The target is an AMIN-like domain-containing protein from Rhodococcus: MINHRIGPFAAFAACTLALMLTGCSESNSASSVAATSPASAATTGSALESESAPIPTDASPKSSAASESAKLTVTDVRVGGHEGFDRVVYELGGKGTPGWRVAYVDQAVQDGSGKTIPVSGNGILQVQIDGSAYPFDSDVEGYSGPNPVPGVPGGTVTEVNGALVFEGVTQSFIGVSAPGRPFTVSTLSDPTRVVVDVAK

The starting design is a 76-residue minibinder: QDLSDAEAERLLRRHLSDFERRRLRRIQRLRRSGAASRAAVEREVAKFAYQFNQENPDVLSHEQAFNVLARLVFNA

Modelled complex:
């Protein structure tokens, strides 16, 4: 049985290079979860494995303040399925601790341009990450992978649309298969991450 | 060269929202007022170009968007 580890995701590097997960050195390696979650396959070398993560029960808006001098840029966006919820991870590079404001909205409206963004699903969870900086201020390369990021087939997260910086805030929209699904938000370190779990 | 200056400007202007047109006018006023250094105005242009490229990655490169916006701010 492959060992699952990870309370805080402290041992995982921000990208695949550092981990070069060769967990397949068998049907078996040093870095994965045995149960039912393929989350490690959907991440950039970080396995978001937790056997007993609580299933979210509350759909109300949630927020946390950024550290005073935060200068953070989203460098990766990952989505993975877990028992009872889907997980969205915003990985950040730069300095400080992110803040966040996360709530359901009726429309996805892009900050700065005012344009309405089509987001799949029947609910839209707006994620605003405070303490954000443009890559030329944080000295890290911004996320350049797929957009929208595909959701979990058959899961509650249908897509993640955007991670666009405007005036100190990174804005992202999570498509959700049904309205009002409970969610949680947390901050992890090493690397810095904002994690949004959305109940199935 | 992929696009002439005139073509690049037309593409940028076609993709600006009303919010972004107002942002352009604010930056032009900032430049004309003389209250901000050239470097400060250039920074506002850089931020605008970056956002434009994030929303419209297939329309203009970041460099092209910057060059168009800089001309609209400094040569207007």
């Amino acid at each position: 049985m492959i060992n699952h580890r990870i309370g805080p995701f402290a041992a995982f590097a921000a990208c695949t290079l550092a981990l070069m997960l060769t967990g397949c050195s068998e049907s078996n390696s040093a870095s994965s979860v045995a149960a039912t979650s393929p989350a490690s396959a959907a991440t950039t070398g970080s396995a978001l494995e937790s056997e007993s993560a609580p299933i979210p029960t509350d759909a109300s808006p949630k927020s946390s303040a950024a550290s005073e001098s935060a200068k953070l840029t989203v460098t990766d966006v990952r989505v993975g399925g877990h028992e009872g919820f889907d997980r969205v991870v915003y990985e950040l590079g730069g300095k400080g601790t992110p803040g966040w404001r996360v709530a359901y909205v009726d429309q996805a409206v892009q900050d700065g341009s005012g344009k309405t963004i089509p987001v799949s699903g029947n609910g839209i969870l707006q994620v605003q990450i405070d303490g954000s900086a443009y890559p030329f201020d944080s000295d890290v390369e911004g996320y350049s992978g797929p957009n929208p990021v595909p959701g979990v087939p058959g899961g509650t997260v249908t897509e993640v649309n955007g991670a666009l910086v405007f005036e100190g805030v990174t804005q992202s929209f999570i498509g959700v298969s049904a309205p009002g699904r409970p969610f949680t938000v947390s901050t992890l370190s090493d690397p810095t991450r904002v994690v949004v779990d959305v109940a199935k | 060269q992929d696009l002439s200056d005139a073509e690049a400007e037309r593409l940028l202007r076609r993709h600006l929202s009303d919010f972004e047109r107002r942002r352009l006018r604010r930056i032009q006023r900032l430049r004309r007022s003389g209250a901000a250094s050239r470097a400060a105005v250039e920074r506002e242009v850089a931020k605008f170009a970056y956002q434009f490229n994030q929303e419209n990655p297939d329309v203009l490169s970041h460099e092209q968007a910057f060059n168009v916006l800089a001309r609209l701010v400094f040569n207007a």

The site combines the target's Q110–K115 loop, an aromatic patch at Y134–F136 with acidic D137 beside it, and a strand at L164–F166. The binder's second helix and the residues just before it meet the loop, while its third helix spans all three features. All structures and outcomes here are computed, and none has been confirmed by experiment. Substitutions always refer to the binder, and each round is compared with the working design, the best so far.

## Round 1

Q: Q54 in helix 3 lies against the target's L164, while H62 in helix 4 has no lasting contact. Do Q54E and H62F make the binder less effective?

A: No, it is predicted to be more effective, and both are carried forward. E54 still meets L164, and F62 reaches the target's F12. The pose shifts, pairing the binder's E20 with the target's K115. Added hydrophobic contact may help, but neither substitution is isolated.

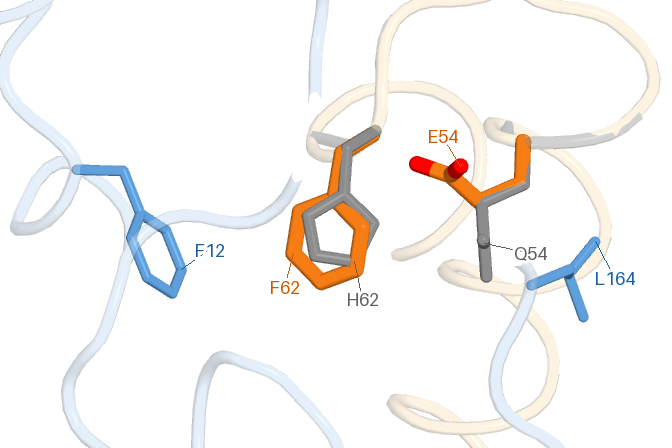
Q54E and H62F with the target's F12 and L164, the old binder overlaid on the new pose; in close-ups, old side chains are gray, new ones orange and target residues blue. Each close-up shows one of several predicted models, with close polar atoms joined by dashes; a bond that most other predictions lack is treated as absent in the text.

## Round 2

Q: E20 in helix 2 touches the target's S113 and pairs with K115. K47 in helix 3 lies along the target's Y134 and F136 and pairs with E167. Do E20L and K47Q weaken or strengthen the grip?

A: They weaken the predicted grip greatly, leaving no reliable placement for the binder. Removing two salt bridges at once is a plausible cause.

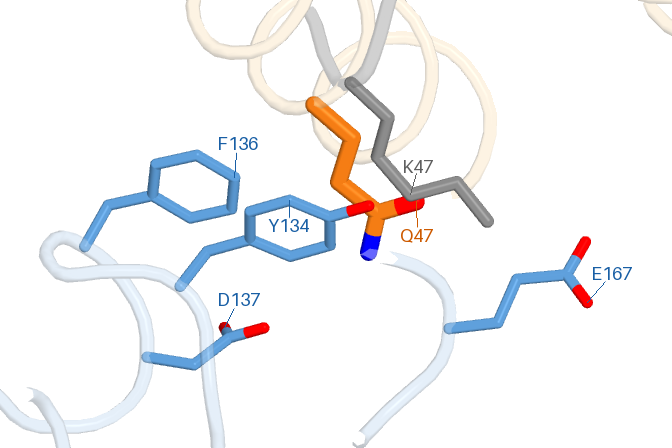
K47Q with the target's Y134, F136, D137 and E167.

## Round 3

Q: In helix 3, Y50 covers the target's Y134, P135, L164 and V165, and E55 hydrogen-bonds to S113. Do Y50E and E55D raise, lower or preserve binding?

A: They roughly preserve predicted binding, and the working design stays. The binder adopts a different pose, with E50 paired to the target's K115 and D55 disengaged. The tie therefore says little about replacing tyrosine in the original pose.

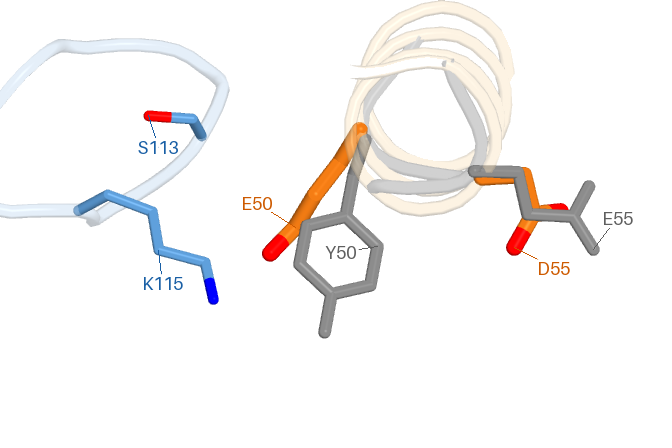
Y50E and E55D with the target's S113 and K115, the old binder overlaid on the new pose.

## Round 4

Q: R23 in helix 2 grazes the target's G112 and F166, and E54 rests on L164. After R23Y and E54Q, is binding more or less avid?

A: Much less avid, the model suggests. Y23 only brushes the target's E167, and Q54 keeps L164. The pose shifts, costing the binder's E20 its salt bridge and Y50 its backbone hydrogen bond, which may explain the drop.

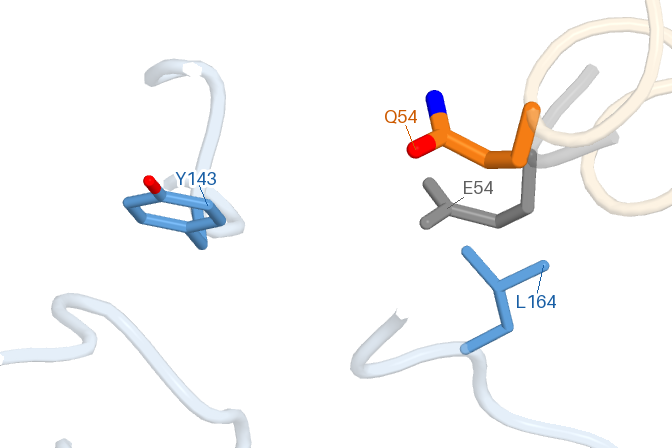
E54Q with the target's Y143 and L164.

## Round 5

Q: F19 in helix 2 covers the target's G112 and S113, while E20 pairs with K115. Do F19A and E20K bring stronger binding?

A: No, predicted binding weakens sharply, and the pose becomes uncertain. Alanine probably leaves the loop uncovered, and lysine may repel the target's K115.

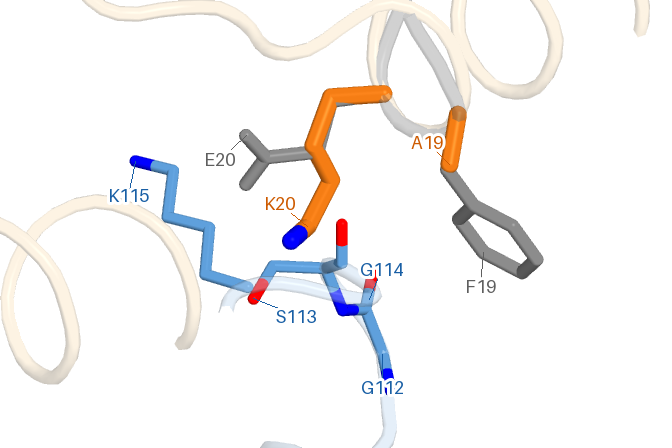
F19A and E20K with the target's G112–K115, the variant overlaid on the earlier pose.

## Round 6

Q: In helix 3, A46 just reaches the target's F136, while Q51 bonds to the D111 backbone and touches G112 and L164. Does the A46M, Q51N variant outperform the working design?

A: Yes, it is predicted to, and both are kept. M46 settles against the target's F136, and N51 hydrogen-bonds to Y134 and the V165 backbone. The pose shifts and the binder's E20 loses its salt bridge. Methionine's reach and asparagine's new bonds plausibly outweigh that loss.

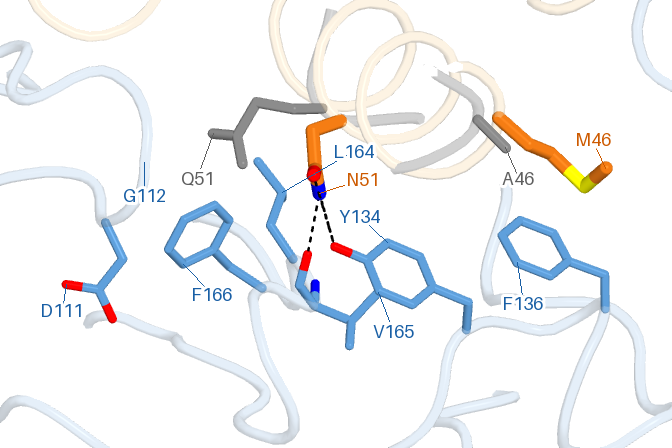
Q51N and A46M with the target's D111, Y134, F136 and V165.

## Round 7

Q: R43 in helix 3 pairs with the target's D137, and E54 contacts L164 and the V165 backbone. Do R43H and E54Q make the binder less effective?

A: No, the computed binding improves, and both join the working design. H43 hydrogen-bonds to the target's D137 and also meets F136, Q54 keeps the same contacts, and R23 gains the target's F166. Histidine's ring may suit this mixed aromatic and acidic surface.

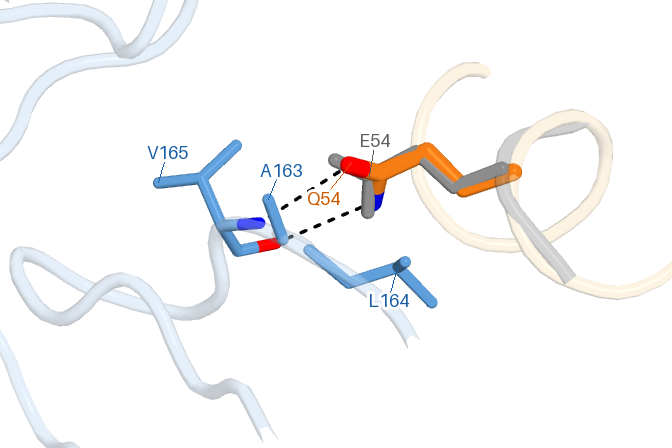
E54Q with the target's A163, L164 and V165.

## Round 8

Q: N51 bonds to the target's Y134 and V165, while E63 in helix 4 makes no regular contact. Do N51Q and E63L weaken or strengthen the grip?

A: The modelled grip is far weaker. Q51 loses both bonds and meets the target's G112 in a shifted pose, while L63 stays clear. Glutamine seems one carbon too long for those bonds.

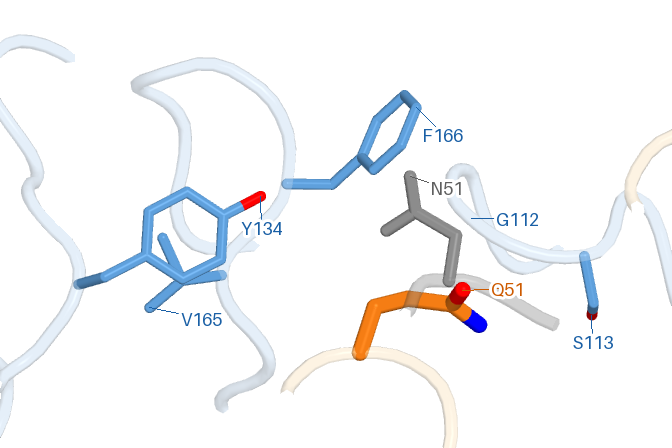
N51Q with the target's G112, Y134 and V165.

## Round 9

Q: Q54 contacts the target's L164 and V165 backbone, and F62 now touches F136. Do Q54V and F62Y raise, lower or preserve binding?

A: Predicted binding is about preserved, and neither is adopted. V54 keeps the target's L164 without the hydrogen bond, and Y62 disengages. The binder's Y50 and E55 also reach L164, perhaps compensating.

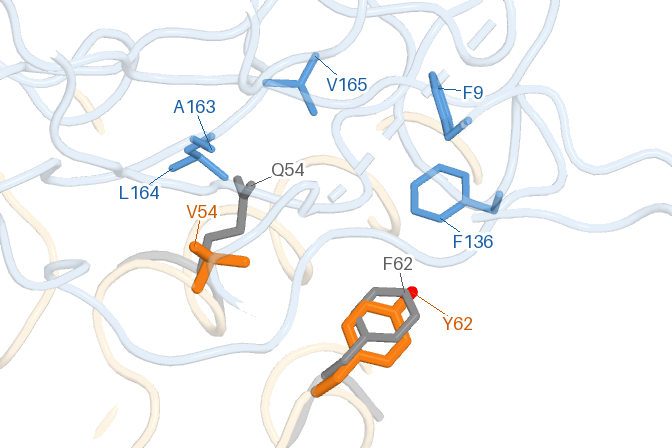
Q54V and F62Y with the target's F136, L164 and V165.

## Round 10

Q: K47 and Y50 both lie on the target's Y134 and F136, with K47 also paired to E167. After K47R and Y50R, is binding more or less avid?

A: Far less avid, by prediction. In a different pose, R47 loses contact and R50 bonds to the target's G112 backbone. Keeping a positive charge at 47 appears insufficient when the tyrosine also goes.

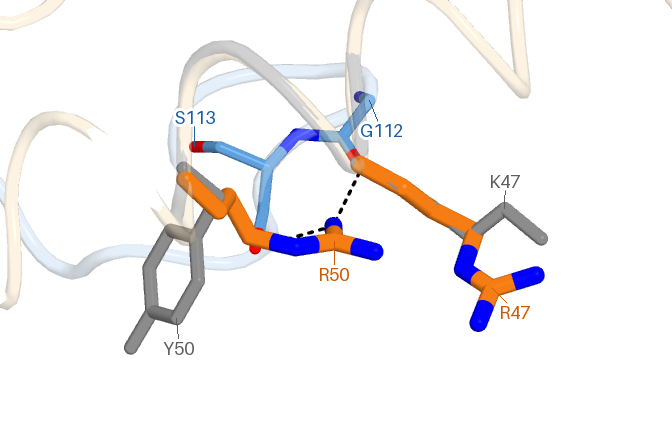
Y50R and K47R with the target's G112 and S113, the old binder overlaid on the new pose.

## Round 11

Q: E9 in helix 1 has no persistent contact, and E20 touches the target's S113. Do E9R and E20D bring stronger binding?

A: No, computed binding roughly matches the working design, which stays. R9 remains uninvolved and D20 still meets the target's S113, so a shorter acid seems sufficient.

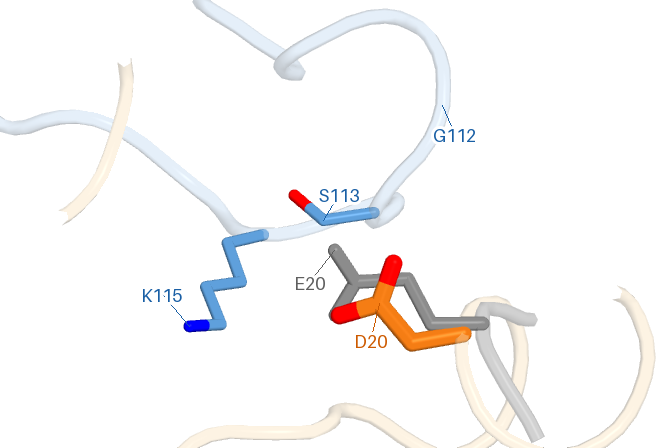
E20D with the target's G112, S113 and K115.

## Round 12

Q: E20 touches the target's S113, and N51 links Y134 and V165. Does the E20D, N51Q variant outperform the working design?

A: No, it is predicted to underperform badly. D20 keeps its contact, but Q51 turns to the target's D111 backbone, and the shifted binder loses its hold on V165. Since E20D was tolerated in round 11, N51Q is the likely cause.

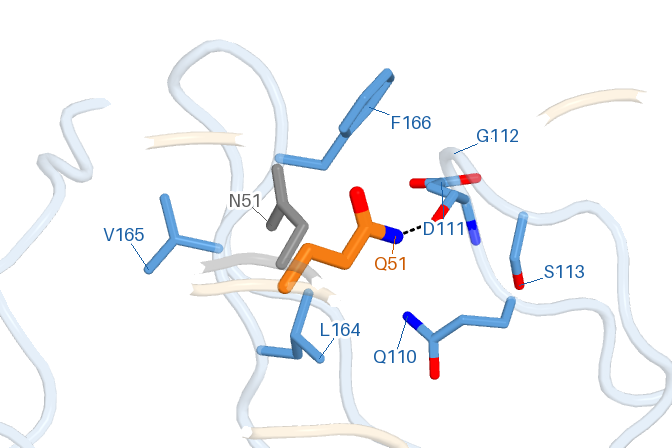
N51Q with the target's D111, V165 and F166.

## Round 13

Q: F19 covers the target's S113 and G114, and K47 contacts Y134, F136 and E167. Do F19W and K47L make the binder less effective?

A: Yes, much less effective in the model. W19 keeps the loop contacts and L47 the aromatic ones, but the salt bridge disappears, as does H43's bond to the target's D137. The missing charge may matter, though tryptophan's bulk could too.

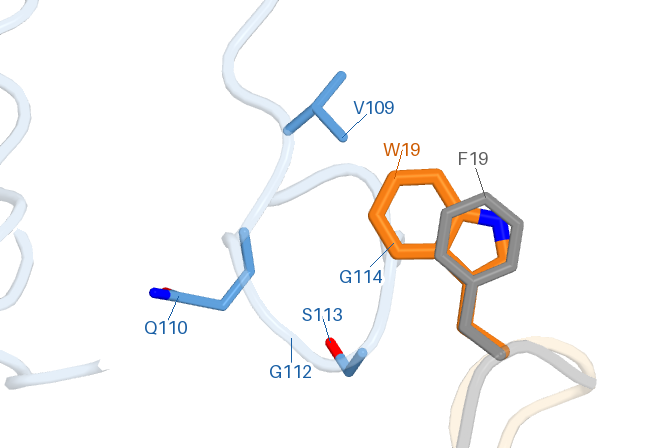
F19W with the target's G112, S113 and G114.

## Round 14

Q: E20 meets the target's S113, and F62 meets F136. Do E20L and F62V weaken or strengthen the grip?

A: They weaken the predicted grip considerably. L20 disengages, V62 meets the target's I6, and the pose shifts, breaking the bonds from the binder's H15 and S17 to the loop. Leucine may suit this polar loop poorly, but it was never tried alone.

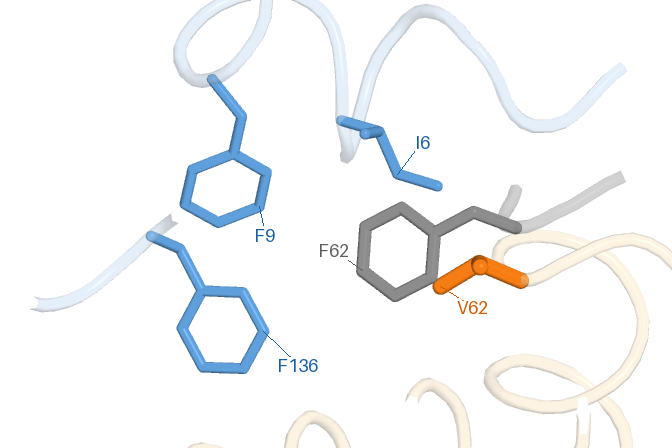
F62V with the target's I6, F9 and F136.

## Round 15

Q: N51 bonds to the target's Y134 and V165, while E55 touches Q110 and bonds to S113. Do N51I and E55Q raise, lower or preserve binding?

A: They lower predicted binding steeply. I51 touches the target's Y134 and F166, and Q55 bonds to the D111 backbone instead of S113. Isoleucine cannot supply asparagine's side-chain hydrogen bonds, a likely part of the loss.

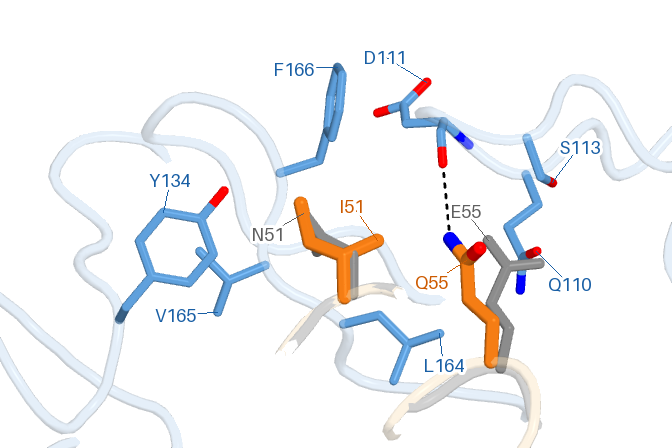
E55Q and N51I with the target's D111, S113, Y134 and V165.

## What the target wants

The best design comes from round 7 and carries R43H, A46M, Q51N and H62F. Its modelled interface is confident, and its predicted binding is far better than the start's: QDLSDAEAERLLRRHLSDFERRRLRRIQRLRRSGAASRAAVEHEVMKFAYNFNQENPDVLSFEQAFNVLARLVFNA

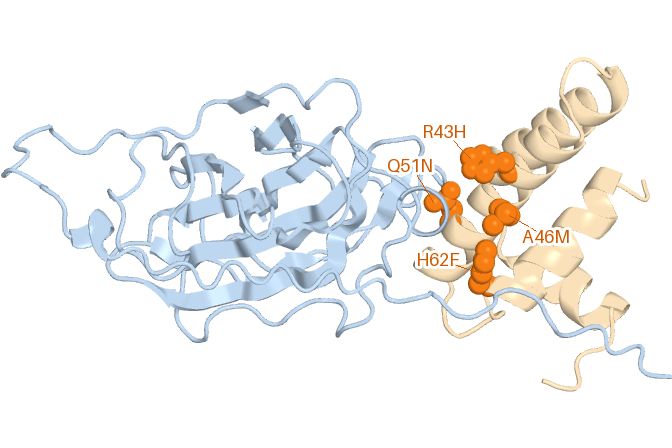
The final complex, with the target pale blue, the binder pale orange and side chains changed from the start as orange spheres.

The predictions favor a third helix that covers the target's Y134–F136 patch with M46, K47 and Y50, with H43 bonding to D137 and K47 pairing with E167. The clearest preference is for a short amide, asparagine, at binder position 51, linking the target's Y134 and V165 backbone. Against the target's loop, they favor the binder's F19 and an acid at 20, supported by hydrogen bonds from H15, S17 and E55. Binder positions 54 and 62 appear more flexible, accepting valine and tyrosine together.

They disfavor glutamine or isoleucine at binder position 51, leucine or lysine at 20, and replacing F19, R23 or K47. Because every substitution came in a pair, these preferences remain inferences.